# Antibody Fv mutants against an AMP-binding enzyme C-terminal domain

The target was the AMP-binding enzyme C-terminal domain-containing protein from Protostomia, possibly a single domain of it.

Target sequence: MDKDGYLYFIGREKEMIIRGGVNIYPVEIKKTIVEHPSVAEAQVFSVPDDRHDEEICAWIKLKLNAPPCQAEDIKKFLADKLAFFKIPKHIRFVDQFITTTTGKVQKFKLYQVMANELKEAKK

Starting Fv, with heavy and light chains each numbered sequentially: VH: QVQLQESGPGLVKPSQTLSLSCTVSGGSISSRGSTWSWIRQYPGKGLEWIGYITYRGKTNYNPSLKSRITISQHTSENQFSLKLNSVTVADTAVYYCARPSDSPSAAGALAIWGQGTMVTVSS VL: QSVLTQPPSASGSPGQSVTISCTGTSSNIGSQNIASWYQHHPGKAPKLIISEVSYRPSGVPDRFSGSKSGNTASLTVSGLQAEDEAEYYCSSLDSSFNNVFGGGTKLTVL

Predicted complex (target, then binder):
Amino acid sequence: MDKDGYLYFIGREKEMIIRGGVNIYPVEIKKTIVEHPSVAEAQVFSVPDDRHDEEICAWIKLKLNAPPCQAEDIKKFLADKLAFFKIPKHIRFVDQFITTTTGKVQKFKLYQVMANELKEAKK
Amino acid sequence: QVQLQESGPGLVKPSQTLSLSCTVSGGSISSRGSTWSWIRQYPGKGLEWIGYITYRGKTNYNPSLKSRITISQHTSENQFSLKLNSVTVADTAVYYCARPSDSPSAAGALAIWGQGTMVTVSS
Amino acid sequence: QSVLTQPPSASGSPGQSVTISCTGTSSNIGSQNIASWYQHHPGKAPKLIISEVSYRPSGVPDRFSGSKSGNTASLTVSGLQAEDEAEYYCSSLDSSFNNVFGGGTKLTVL
Repeated sequence: MDKDGYLYFIGREKEMIIRGGVNIYPVEIKKTIVEHPSVAEAQVFSVPDDRHDEEICAWIKLKLNAPPCQAEDIKKFLADKLAFFKIPKHIRFVDQFITTTTGKVQKFKLYQVMANELKEAKK
Repeated sequence: QVQLQESGPGLVKPSQTLSLSCTVSGGSISSRGSTWSWIRQYPGKGLEWIGYITYRGKTNYNPSLKSRITISQHTSENQFSLKLNSVTVADTAVYYCARPSDSPSAAGALAIWGQGTMVTVSS
Repeated sequence: QSVLTQPPSASGSPGQSVTISCTGTSSNIGSQNIASWYQHHPGKAPKLIISEVSYRPSGVPDRFSGSKSGNTASLTVSGLQAEDEAEYYCSSLDSSFNNVFGGGTKLTVL
């Protein structure tokens, strides 16, 4: 994660993603993801993208004993409910989120993990 | 409340470059989340999207016009501009600048428009 | 050629309802919730009247409504009034975030 990514993330604490010139609000996407019967919890945030400035990333915790669920299952579910530019490009399933000692999800750390992985994948 | 006003020459000769400016008032062109668009309307015909520039300077252009378009930010004047190269009579149109609303329900739609400026391409 | 297809004209008498269609593809209108409608009176700027298929911005009369079925978005104007006489344009984003517009429909109030 470079200096621009860090500064950009801090300025976005009002929870808005800018993808392809469109202002997108993660809370709308998060609320829709958790309507999926297999989803227990979701976190939605942006990562840097060469084509669209930012891309939408979702980390999803499934319910205990949920049936197998792939990223495409979530994308198909969302396609019936959200405009195409609100559908996350990057979806990850997790057992637990990175949290503070009081249990608050550390979204900036999720951003850092995801941005680094995408950077490494381009090498 | 944000307002937009187009300015530029009303007459341009064929093969020359059309240059227009859009002055932004009631807001900053550099505000995070702002996207600034150019649209035109042919005489007696429909609207055509030309392109946009984001607050970070990222552009997206109509593929049919892309080779002839440059959209630029001019932060010190609180303006953005359109240059259209190698104009012909087919480029005669009313040119509008516009931007989206910040409202989540209006995402992807152009809520705020300038009054438009007529440009005639003629010898 | 417009990417989105609209009838070139429509008409109705005061008090009637008129529906204007806008047909695109699965990559624009067919995508969930991305159709918009603009009203354009001669000599004025276009005005956004419907966004995301059916949302009506504040200040737009409730006689304007939008819907979508498959690749076709529809604008319905009920209780027609003389001031509704204007050009109406549909719009969408395609999968590359390009704005696309319909060719426009001239609505005449008889």

All structures and effects on binding described here came from calculation, and none was measured.

Mutant 1. Light leucine 93 to glycine left predicted affinity about the same as that of the starting design. Leu93, in CDR-L3, had rested against the target's Phe84 and Phe85, whereas glycine, with no side chain, made no lasting contact. Elsewhere, heavy Pro104 gained a backbone hydrogen bond to target Lys86. Either that bond made up for the loss or the leucine had contributed little. The mutation was not kept.

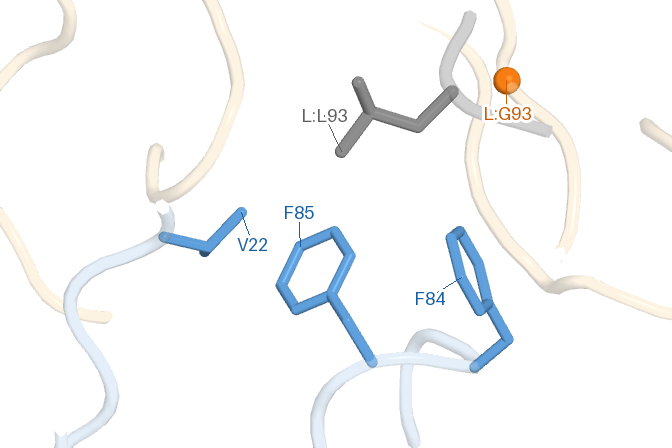
Light leucine 93 to glycine near target Val22, Phe84 and Phe85, with the old side chain in gray, the new residue in orange and the target's residues in blue. These views use one predicted model apiece and draw its polar contacts as dashes; the text goes by what most predictions agree on, which may be fewer bonds.

Mutant 2. With light aspartate 94 to glycine, predicted affinity was essentially unchanged. This CDR-L3 position only grazed target Phe84 with either residue, so removing the acid probably disturbed little at the interface. In CDR-L1, light Gln32 picked up a contact with target Ala83 while light Ile34 lost its contact with Phe84. The starting design remained the best design so far.

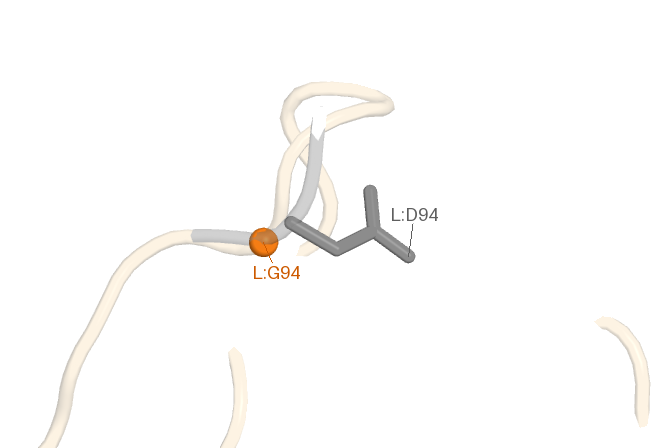
Light aspartate 94 to glycine, with no target residue near enough to be drawn.

Mutant 3. Heavy proline 104 to tyrosine, together with light glutamine 32 to leucine, was computed to be unfavorable. Pro104 in CDR-H3 had lain against target Tyr25, and Gln32 had only brushed target Ala83 and Phe84. The mutant could not be placed on the target with confidence, so its contacts offered no explanation and neither mutation could be singled out. Both were dropped.

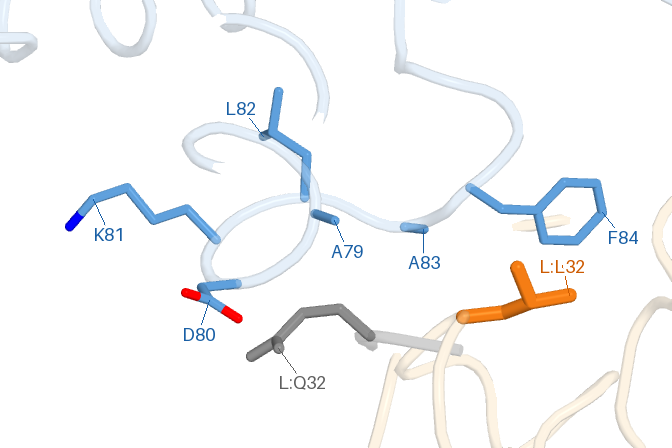
Light glutamine 32 to leucine beside target Ala79 through Phe84, with the mutant superimposed on the earlier design's pose.

Mutant 4. Heavy arginine 32 to tyrosine was combined with light glutamine 32 to phenylalanine, light leucine 93 to lysine and light phenylalanine 97 to isoleucine. Predicted affinity held level. In CDR-H1, heavy Tyr32 kept the arginine's hydrogen bond to the backbone of target Met16 and removed a positive charge from beside target Arg12, but gave up the packing against Ile18. Light Phe32 met target Phe84, and light Lys93 lay along Val22, Phe84 and Phe85, as the long hydrocarbon stem of a lysine can. Light Ile97 still reached target Arg19, His52 and Phe85 but lost the larger ring's contacts with Gly20, Val22 and Phe84. Gains and losses may have cancelled, and the set was not kept.

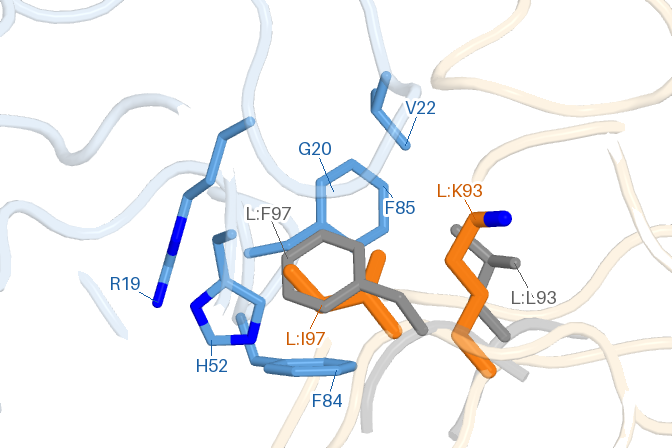
Light phenylalanine 97 to isoleucine and leucine 93 to lysine among target Arg19, Gly20, Val22, His52, Phe84 and Phe85.

Mutant 5. The next mutant carried heavy proline 104 to lysine, heavy glycine 108 to threonine, light isoleucine 34 to methionine and light phenylalanine 97 to tyrosine. Predicted affinity fell. Light Ile34 had covered target Ala83, Phe84 and Phe85, light Phe97 had sat between those phenylalanines and the region around Arg19, and heavy Gly108 had just reached Val22. An extra hydroxyl or a new side chain could have crowded this area, but no reliable pose emerged to test that idea. None of the mutations was retained.

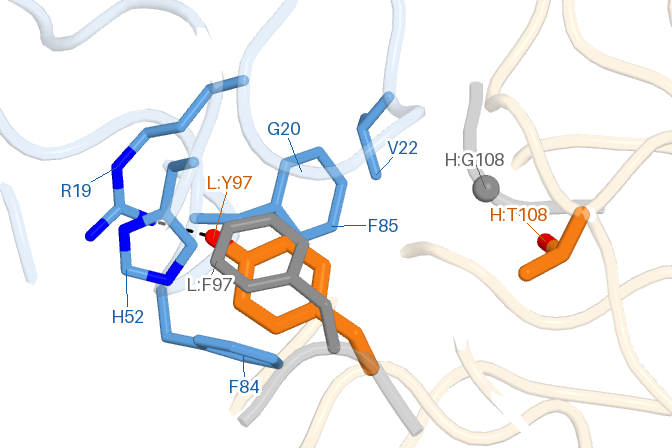
Light phenylalanine 97 to tyrosine and heavy glycine 108 to threonine, with target Arg19, Gly20, Val22, His52, Phe84 and Phe85.

Mutant 6. Heavy tyrosine 52 to glycine, heavy tyrosine 55 to aspartate, light isoleucine 34 to leucine and light leucine 93 to isoleucine were together computed to be about neutral. In CDR-H2, Gly52 lost the tyrosine's packing on target Gly20 and Gly21 and its hydrogen bond to the Gly20 backbone, while Asp55 hardly reached Ile18. Light Leu34 kept only target Phe85, and light Ile93 only Phe84. A new salt bridge from heavy Arg56 to target Asp53 may have compensated, though the contacts did not fully explain why so much lost packing cost so little. The starting design stayed in place.

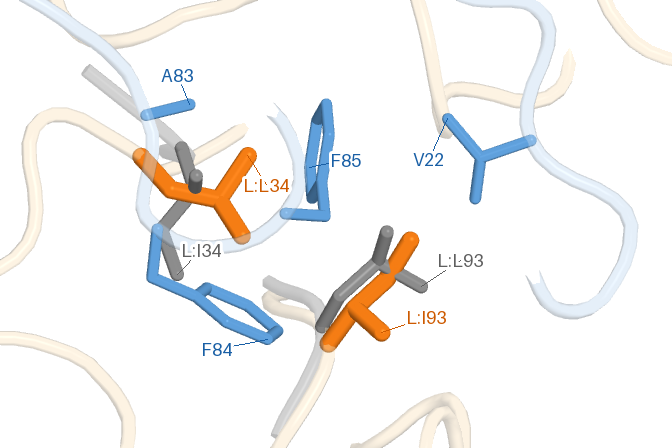
Light isoleucine 34 to leucine and leucine 93 to isoleucine next to target Val22, Ala83, Phe84 and Phe85.

Mutant 7. Heavy tyrosine 52 to isoleucine made no appreciable difference to predicted affinity. Isoleucine still touched target Gly21, but it no longer packed against Gly20 and had no hydroxyl to bond with that residue's backbone. Taken with mutant 6, this suggested that the tyrosine's hydrogen bond was dispensable. Tyr52 was left as it was.

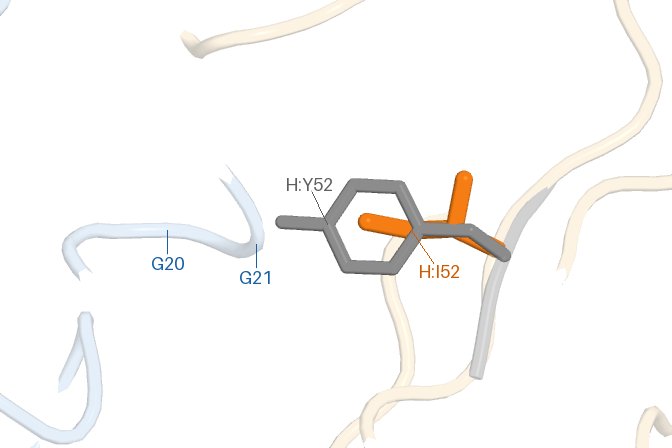
Heavy tyrosine 52 to isoleucine beside target Gly20 and Gly21.

Mutant 8. Heavy proline 104 to tryptophan with light aspartate 94 to leucine was neither favored nor disfavored by the calculation. Trp104 lay against target Tyr25 as the proline had, so there was apparently room for a large ring, though it found no new partner. Leu94 stayed at the fringe of target Phe84. As in mutant 2, light Gln32 gained target Ala83 and light Ile34 lost Phe84. Neither mutation was carried forward.

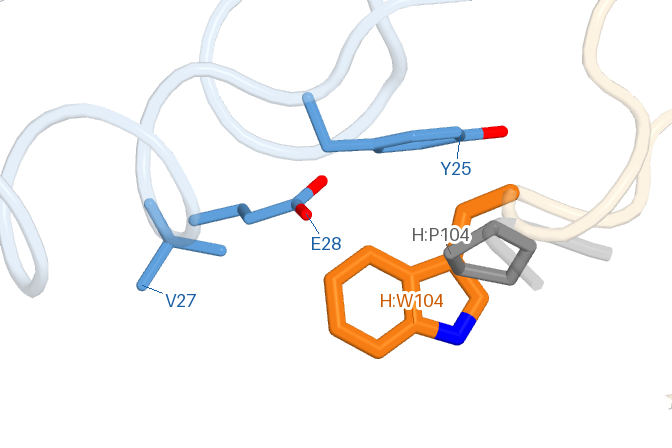
Heavy proline 104 to tryptophan with target Tyr25, Val27 and Glu28.

Mutant 9. Four heavy-chain mutations were made at once: arginine 32 to leucine, tyrosine 52 to tryptophan, arginine 56 to asparagine and proline 104 to leucine. Predicted affinity was lower. The set removed an arginine that had hydrogen-bonded to the backbone of target Met16 and another at the edge of the acidic Asp53 and Glu54, and it put a bigger ring beside Gly20 and Gly21. With no trustworthy pose for the mutant, the cause remained unknown, and the set was discarded.

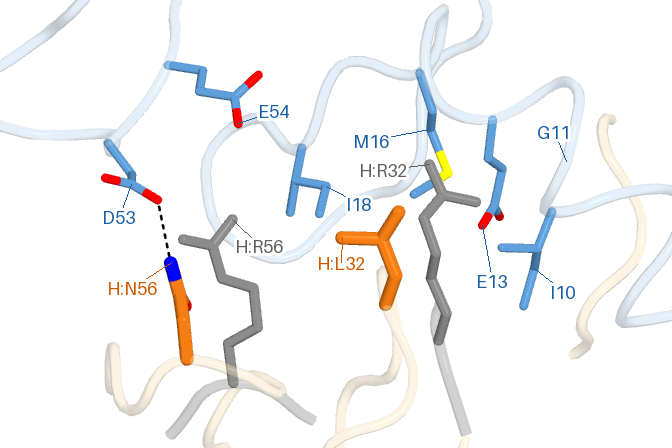
Heavy arginine 32 to leucine and arginine 56 to asparagine, with target residues including Met16, Ile18, Asp53 and Glu54.

Mutant 10. Heavy glycine 33 to threonine, threonine 35 to arginine, threonine 54 to isoleucine and tyrosine 55 to phenylalanine left predicted affinity roughly where it was. Gly33 had made a backbone hydrogen bond to target Asn23, and Thr35 had bonded to the backbone of Gly21. Both bonds gave way to packing, with Thr33 against target Ile18 and Arg35 against Gly20 and Gly21. Heavy Ile54 also reached Gly20, heavy Phe55 lay on Asp53 instead of Ile18, and heavy Arg56 formed a salt bridge with Asp53. This looked like an even trade, and the starting design was still the best design so far.

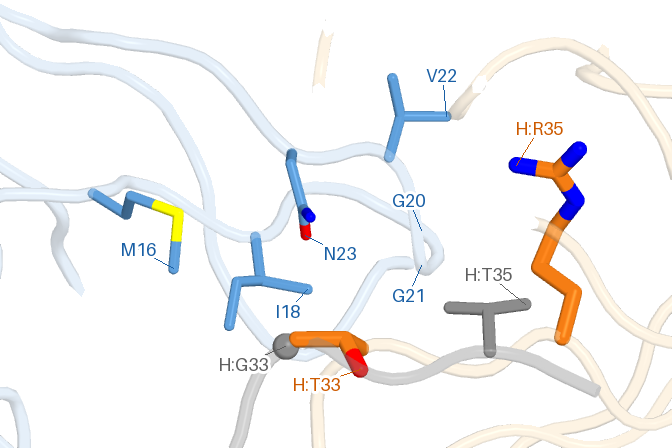
Heavy glycine 33 to threonine and threonine 35 to arginine along target Met16, Ile18 and Gly20 through Asn23.

Mutant 11. Predicted affinity rose with light serine 95 to arginine. The short serine in CDR-L3 had scarcely reached target Phe84, whereas the arginine packed against it. Arginine suits an aromatic neighbor because both its long stem and its flat, charged tip can lie on a ring. Light Ser31 also gained a hydrogen bond to the Phe84 backbone, so a closer hold on this residue was the likely source of the gain. This mutant became the best design so far.

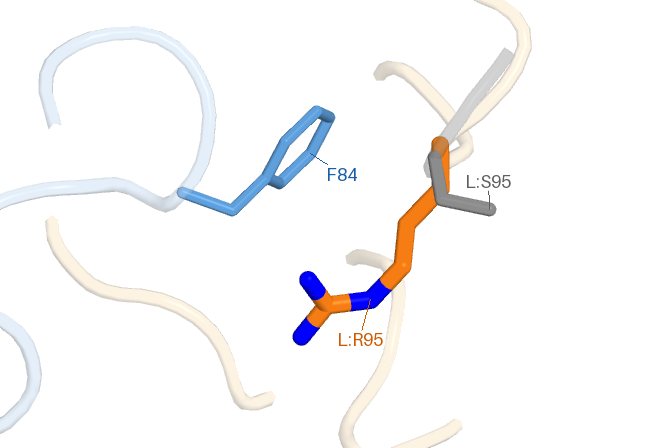
Light serine 95 to arginine next to target Phe84.

Mutant 12. Light glutamine 32 to leucine, made alone on the Arg95 design, was disfavored by the calculation. In that design Gln32 had hydrogen-bonded to the backbone of target Asp80 and packed along Asp80, Lys81 and Leu82. Leucine, lacking the side-chain amide, lay against Ala83 and Phe84 instead. Light Ser31 lost its bond to Phe84, and light Ile34 lost its packing there. These losses seemed to outweigh the heavy chain's new contacts with target Gly20 and Tyr25, at least with the neighboring residues unchanged. The mutation was not kept.

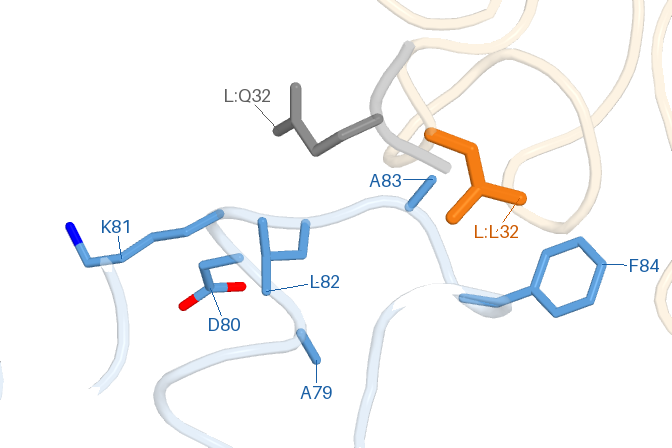
Light glutamine 32 to leucine alongside target Ala79 through Phe84.

Mutant 13. Heavy proline 104 to isoleucine, heavy serine 105 to arginine, light glutamine 32 to leucine and light isoleucine 34 to threonine were added to the Arg95 design. Predicted affinity was higher. This time light Leu32 both packed on target Phe84 and made a backbone-to-backbone hydrogen bond with it, while light Asn33 bonded to the backbones of Ala79 and Leu82. The smaller light Thr34 kept the contacts with Phe84 and Phe85, and heavy Ile104 kept the one with Tyr25. Heavy Arg105 sat near target Lys86, a pairing of like charges that offered no obvious benefit. Since Leu32 alone had been computed to be unfavorable, its partners may have let CDR-L1 settle differently, but no single mutation could be credited. All four were carried forward.

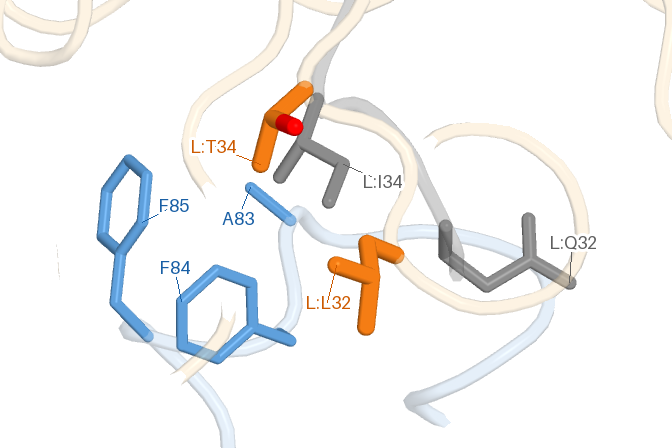
Light glutamine 32 to leucine and isoleucine 34 to threonine at target Ala83, Phe84 and Phe85, with the previous binder superimposed on the new pose.

Mutant 14. Heavy alanine 107 to serine, paired with light aspartate 94 to phenylalanine, was expected to help. Ala107 in CDR-H3 had packed against target Asn23. Serine preserved that contact and added a hydrogen bond to the Asn23 backbone, which a small hydroxyl can do with little extra bulk. Light Phe94 barely met target Phe84, like every other residue tried there. The new bond was the more visible explanation, although the two mutations were not tested separately. Both entered the best design so far.

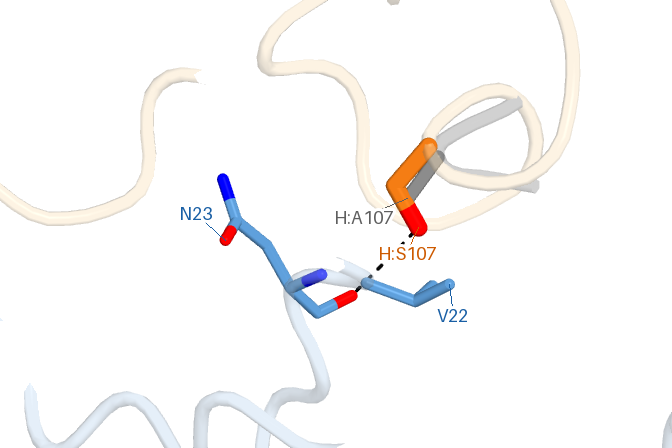
Heavy alanine 107 to serine beside target Val22 and Asn23.

Mutant 15. Light threonine 34 to glycine and light glutamate 52 to lysine were tried together, and predicted affinity fell sharply. Gly34 lost the packing against target Phe84 and Phe85. In CDR-L2, Glu52 had touched target Ala83 and formed a salt bridge with Lys86, despite lying near the acidic Glu28. Lysine replaced that bridge with a positive charge next to Lys86. The pose shifted, and the heavy chain lost its hydrogen bonds from Gly33 to target Asn23 and from Thr35 to Gly21, along with the packing of Tyr55 on Ile18. Charge repulsion, lost packing or both could have been responsible. Neither mutation was kept.

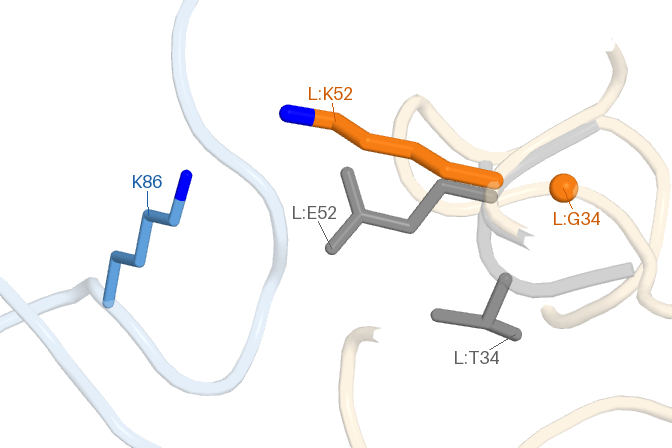
Light glutamate 52 to lysine and threonine 34 to glycine, with target Lys86 drawn and the previous binder superimposed on the new pose.

The best design overall was mutant 14, which carried heavy Ile104, Arg105 and Ser107 and light Leu32, Thr34, Phe94 and Arg95. Its predicted affinity was far higher than that of the starting design, and its interface was modelled with moderate confidence.

Final Fv: VH: QVQLQESGPGLVKPSQTLSLSCTVSGGSISSRGSTWSWIRQYPGKGLEWIGYITYRGKTNYNPSLKSRITISQHTSENQFSLKLNSVTVADTAVYYCARPSDSIRASGALAIWGQGTMVTVSS VL: QSVLTQPPSASGSPGQSVTISCTGTSSNIGSLNTASWYQHHPGKAPKLIISEVSYRPSGVPDRFSGSKSGNTASLTVSGLQAEDEAEYYCSSLFRSFNNVFGGGTKLTVL

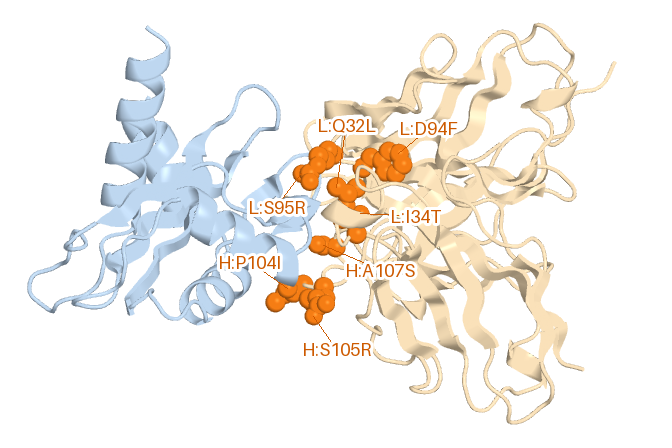
The whole final complex, with the target in pale blue, the binder in pale orange and the side chains that differ from the start as orange spheres.

The predictions favored a light chain that closely surrounded the target's Phe84 and Phe85. That meant a long side chain such as arginine at light 95, a compact one such as threonine at light 34, and a hydrophobic one at light 97, where phenylalanine also reached target Arg19, Gly20, Val22 and His52. CDR-L1 added hydrogen bonds to the adjoining target backbone, through either Gln32 or the main chain of Leu32 together with Asn33. Leucine at light 32 was favored only in the company of other mutations. An acid at light 52 complemented target Lys86.

On the heavy chain, the favored design used small residues, Gly33, Thr35 and Ser107, to hydrogen-bond with target Gly21 and Asn23. Nonpolar surface at heavy 55 and 104 covered Ile18 and Tyr25, and basic residues at heavy 32 and 58 paired with Glu54 and Asp53. Heavy 52 and light 93 and 94 appeared tolerant of change. The clearest thing to avoid was a positive charge at light 52 combined with removal of the light 34 side chain. Tyrosine, lysine and leucine at heavy 104 also called for caution, since each appeared only in a mutant without a reliable pose, though always alongside other mutations.